# Side-chain swaps in a nanobody against a cyanobacterial antitoxin

The starting design is a 121-residue nanobody that the calculation cannot place reliably on its target, the antitoxin component of a toxin-antitoxin system from Cyanophyceae. All structures and changes in binding described here are computed, and none has been checked by experiment.

Target sequence: MANKKYQSIKEIAQRFDLDKTDVKHLFGISESTQFRYEKQNPILKDAVVDRLERFNRITKLALELFEDEVETKRWLSTPKTALSGETPLMALATDAGAKKVEAMLYRAEYGMFG

Starting nanobody: QWQLVESGGGLVQAGGSLRLSCTASGFLSDIEIVGWYRQTAGNEREWVAFIVNTGVTDYADSVEGRFTISRDNAKNTVYLQMNSLKPEDTAVYYCAAANSGRRRREREAYWGQGTPVTVSS

Residues are numbered sequentially along each chain, not by an antibody scheme. Each variant is built on and compared with the current lead, the best design so far.

1. D58W+A98L is predicted to bind worse than the starting design. It trades an acid in CDR2 for a large aromatic ring and enlarges a small CDR3 side chain. Neither design has a dependable pose, so contacts cannot explain the loss.

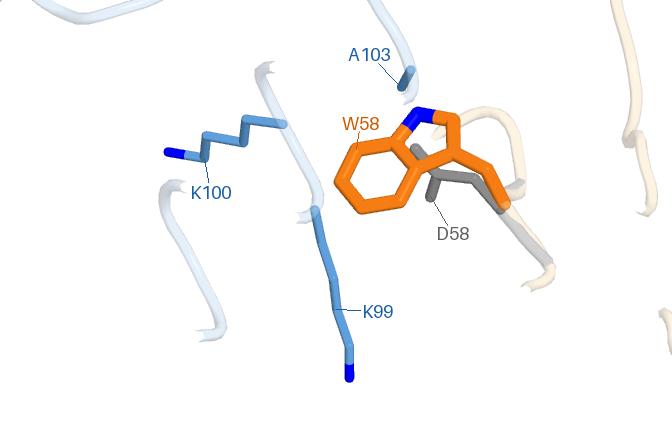
Binder swap D58W near target K99, K100 and A103, with the old binder laid onto the new pose, the old side chain gray, the new one orange and target residues blue. Throughout, dashed lines are the polar contacts of just the one model drawn; only those that persist from model to model count as bonds in the text.

2. F50V+T54K is also disfavored by the calculation. CDR2 loses an aromatic ring and gains a long, positively charged side chain. The placement remains uncertain, and either swap could be responsible.

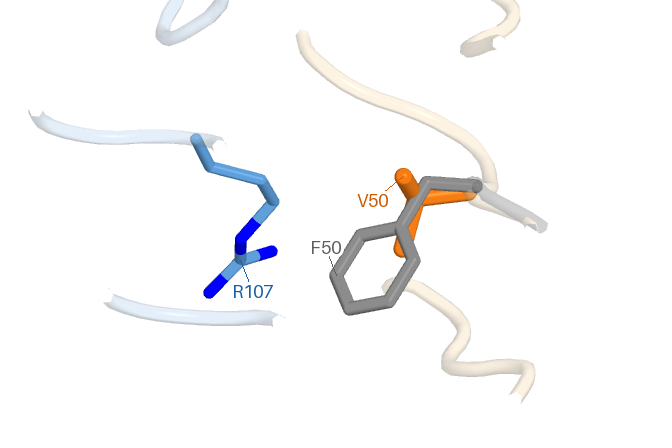
Binder swap F50V near target R107, overlaid in the new pose.

3. V56T+R104K is predicted to bind about as well as the start, which remains the current lead. Binder T56 hydrogen-bonds to target E102 and rests against target A103, while binder K104 lies against target E67 and makes a backbone hydrogen bond to it. Plausible contacts alone do not guarantee a predicted gain.

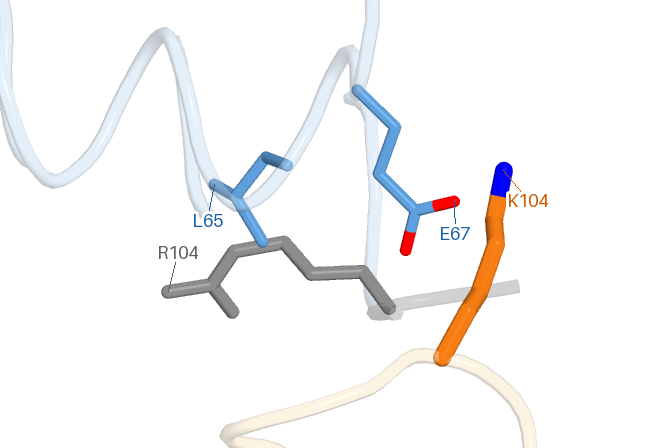
Binder swap R104K near target L65 and E67, overlaid in the new pose.

4. D58R+R104E is expected to be a weaker binder. It reverses one charge in CDR2 and another in CDR3. Net charge is unchanged, so the location of the charges may matter, but there is no trustworthy pose to show how.

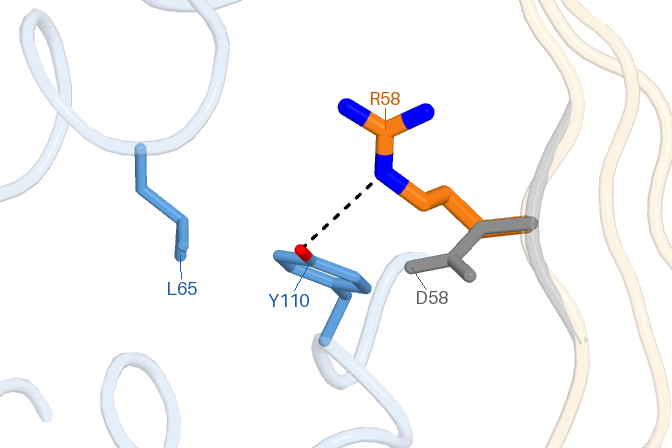
Binder swap D58R near target L65 and Y110, overlaid in the new pose.

5. R105H leaves predicted binding essentially unchanged and is not kept. A CDR3 arginine becomes a shorter, mostly neutral histidine, and the nanobody's placement is still unresolved.

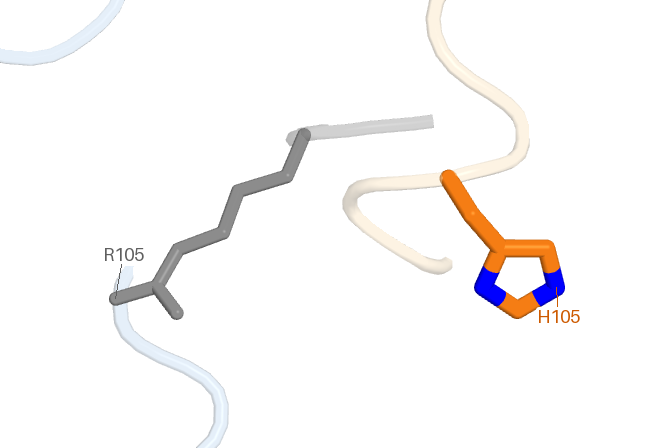
Binder swap R105H, overlaid in the new pose, with no target residue close enough to draw.

6. E106G is predicted to bind better and becomes the current lead. The nanobody now has a defined pose, with CDR2 against the helical stretch around target E102, A103 and Y106. Binder G106, in CDR3, makes no consistent target contact, so the benefit is probably indirect. Glycine may let the loop bend more easily, or losing the acid may ease repulsion from the target's glutamates.

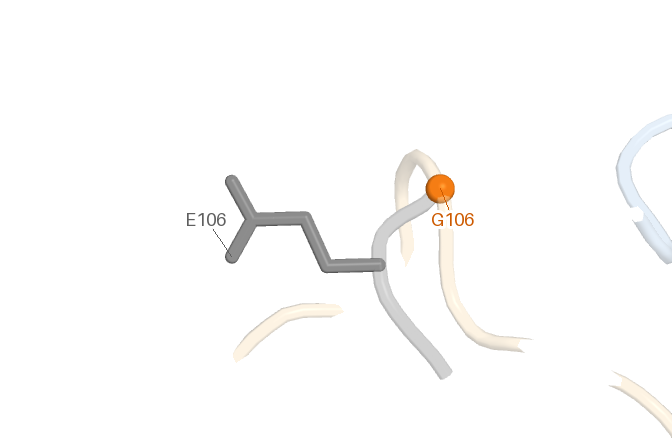
Binder swap E106G, with no target residue close enough to draw.

7. V52L is expected to be a much weaker binder. In the current lead, this CDR2 valine sits against target Y106, whereas the leucine variant cannot be placed reliably. Both residues are hydrophobic, which suggests that the site is sensitive to size and branching.

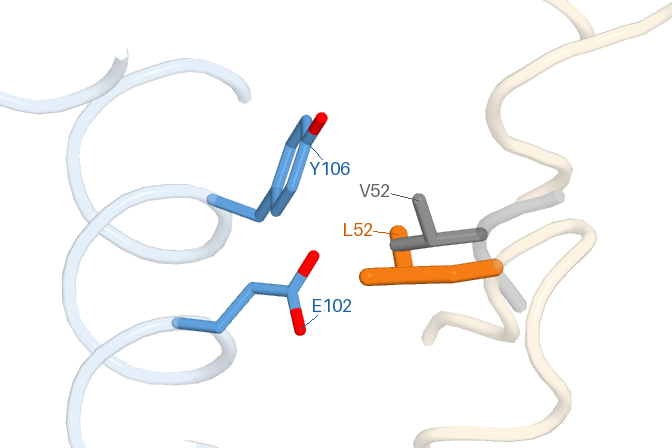
Binder swap V52L beside target E102 and Y106.

8. E32D is disfavored by the calculation. Binder E32, in CDR1, both leans on target Y106 and hydrogen-bonds to it. With aspartate the pose becomes uncertain. The charge is preserved, but a side chain one carbon shorter may fail to reach the tyrosine.

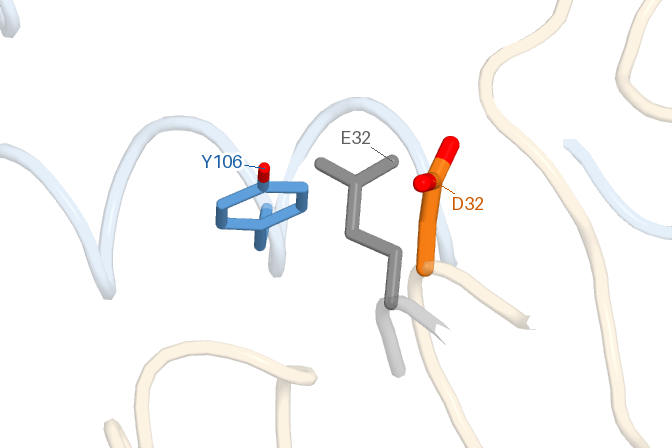
Binder swap E32D beside target Y106.

9. T54K+R105M is predicted to bind worse. In the current lead, binder T54 hydrogen-bonds to target E102, and binder R105 forms a salt bridge with target E67. The variant has no clear pose. Neutral methionine cannot form that bridge, and lysine may be too long to stand in for threonine.

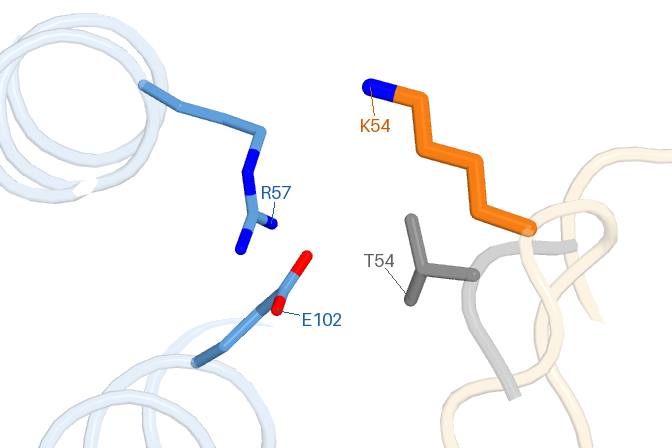
Binder swap T54K near target R57 and E102.

10. T54D+D58E is strongly disfavored by the calculation, and its placement is unreliable. Aspartate at binder position 54 would put a negative charge beside target E102, where threonine offers a hydrogen bond. Binder D58 touches target A103 and forms a salt bridge with target R107, a geometry that the longer glutamate might upset. The two effects cannot be separated.

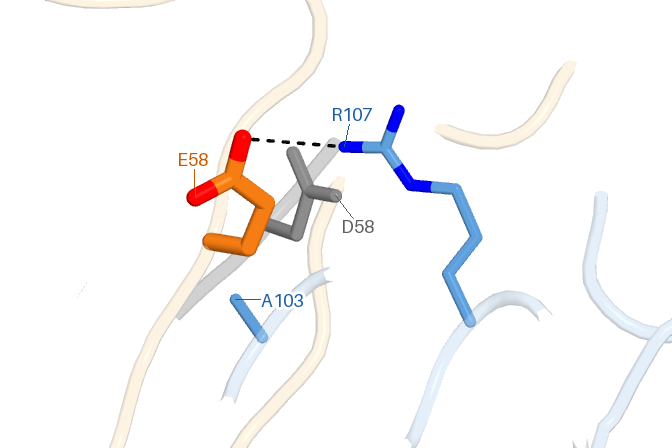
Binder swap D58E beside target A103 and R107.

11. V56W+D58Y is expected to be a weaker binder. Binder V56 nestles against target K99, E102 and A103, and binder D58 supplies the charge that pairs with target R107. With two aromatic rings in their place, no dependable pose emerges. Crowding against the helix and loss of the salt bridge are both plausible causes.

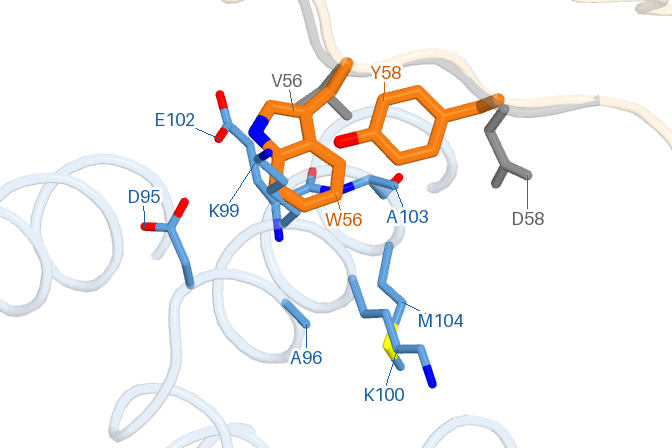
Binder swaps V56W+D58Y laid onto the earlier pose, near target residues including K99, E102 and A103.

12. T54K+R107T is predicted to bind worse. It replaces the threonine that hydrogen-bonds to target E102 and the CDR3 arginine that forms a salt bridge with target E109, leaving the placement in doubt. Every variant with T54K so far is disfavored, but each has a second swap, so the lysine is only a suspect.

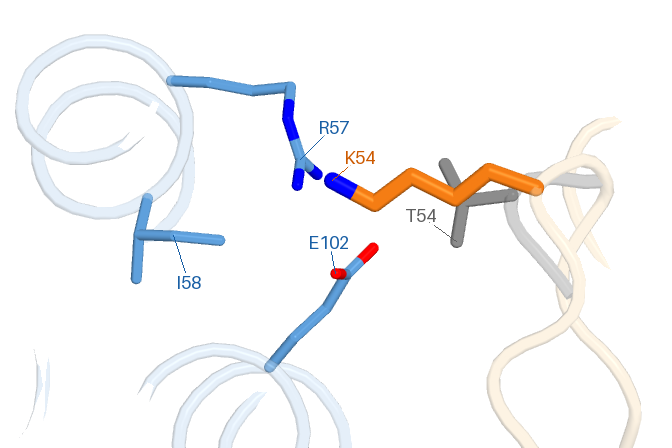
Binder swap T54K laid onto the earlier pose, near target R57, I58 and E102.

13. D58W alone is predicted to bind far worse, with no reliable pose. This isolates binder position 58. Tryptophan cannot form aspartate's salt bridge with target R107 and needs much more room beside target A103, so lost charge, added bulk or both probably account for the drop.

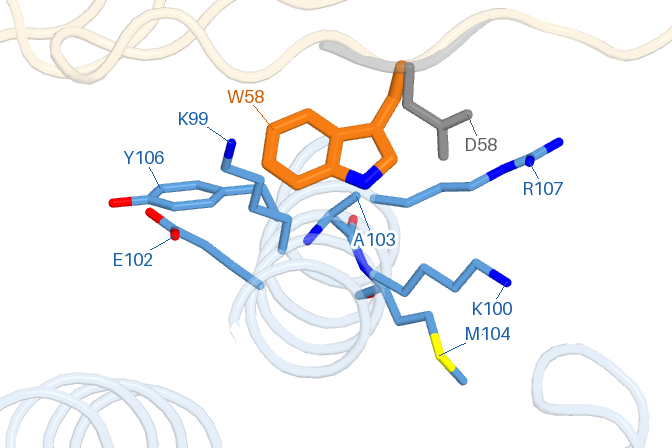
Binder swap D58W laid onto the earlier pose, near target residues including A103, Y106 and R107.

14. V56Y+R103N is expected to be a far weaker binder. Tyrosine may crowd the spot where valine meets target K99, E102 and A103, while asparagine cannot keep the salt bridge from binder R103 in CDR3 to target E67. The variant's pose is uncertain, and neither swap can be singled out.

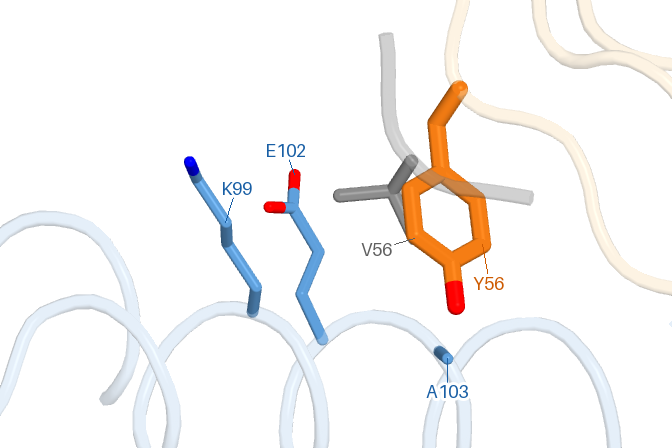
Binder swap V56Y beside target K99, E102 and A103.

15. R104K alone is disfavored by the calculation. Binder R104 lies against target L61, E64 and E109 and forms salt bridges with both glutamates, whereas lysine only grazes target E67. Arginine's broad charged group probably spans the two acids better. The pose shifts, bringing binder A98 and R107 against target Y110 and letting that arginine hydrogen-bond to the backbone of target E109, but these gains apparently do not compensate.

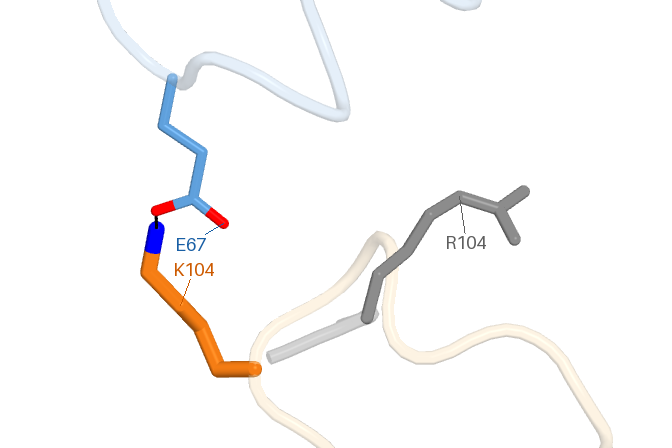
Binder swap R104K near target E67, overlaid in the new pose.

16. V56T+E108F is predicted to bind far better and becomes the current lead. Threonine, similar in shape to valine, keeps the contacts with target K99, E102 and A103 and adds a hydrogen bond to that glutamate. In CDR3, E108 has no lasting target contact, but F108 settles against target Y110 and M112, plausibly burying nonpolar surface. As the pose shifts, binder F50 moves from target R107 to M112, and binder Y59 and D61 gain backbone hydrogen bonds to target R107 and G114, respectively. Binder R107 loses its salt bridge with target E109. Neither swap is tested alone, so the credit belongs to the pair.

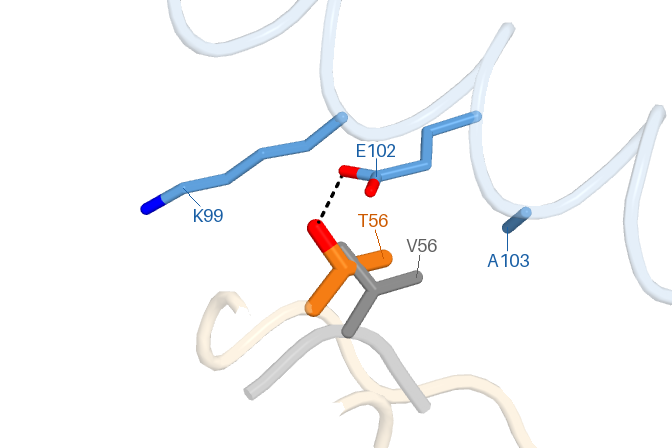
Binder swap V56T beside target K99, E102 and A103.

The best design overall carries V56T+E106G+E108F. It has a confidently modelled interface and is expected to be a much stronger binder than the start.

Final nanobody: QWQLVESGGGLVQAGGSLRLSCTASGFLSDIEIVGWYRQTAGNEREWVAFIVNTGTTDYADSVEGRFTISRDNAKNTVYLQMNSLKPEDTAVYYCAAANSGRRRRGRFAYWGQGTPVTVSS

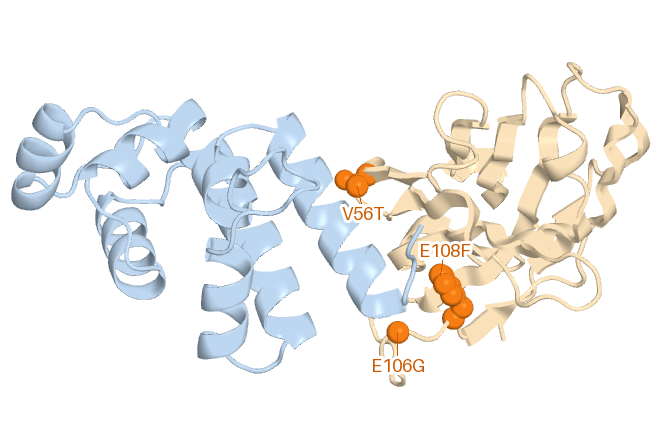
The final complex, with the target pale blue, the binder pale orange and side chains that differ from the start as orange spheres.

Against this target, the predictions favor a binder that covers the helical face from target K99 to Y110 and the tail beyond it. Compact CDR2 side chains suit the helix: valine at binder position 52 against target Y106, threonines at 54 and 56 hydrogen-bonding to target E102, and aspartate at 58 paired with target R107. At binder position 32, glutamate appears to provide the reach needed for target Y106.

The target's Y106, Y110 and M112 are covered by nonpolar side chains from binder I33, W47, F50, A98 and F108, while binder Y59 and D61 add backbone hydrogen bonds nearby. In CDR3, the predictions favor glycine at 106 and, together with T56, phenylalanine at 108. They also prefer arginine to lysine at binder position 104 in the earlier pose, although it is not among the final interface's main contacts.

The predictions argue against extra bulk at binder positions 52 and 58 and a shorter acid at 32. On the weaker evidence of paired swaps, they also discourage aromatic rings at binder position 56, either charge at 54, and removing CDR3 arginines that pair with target glutamates.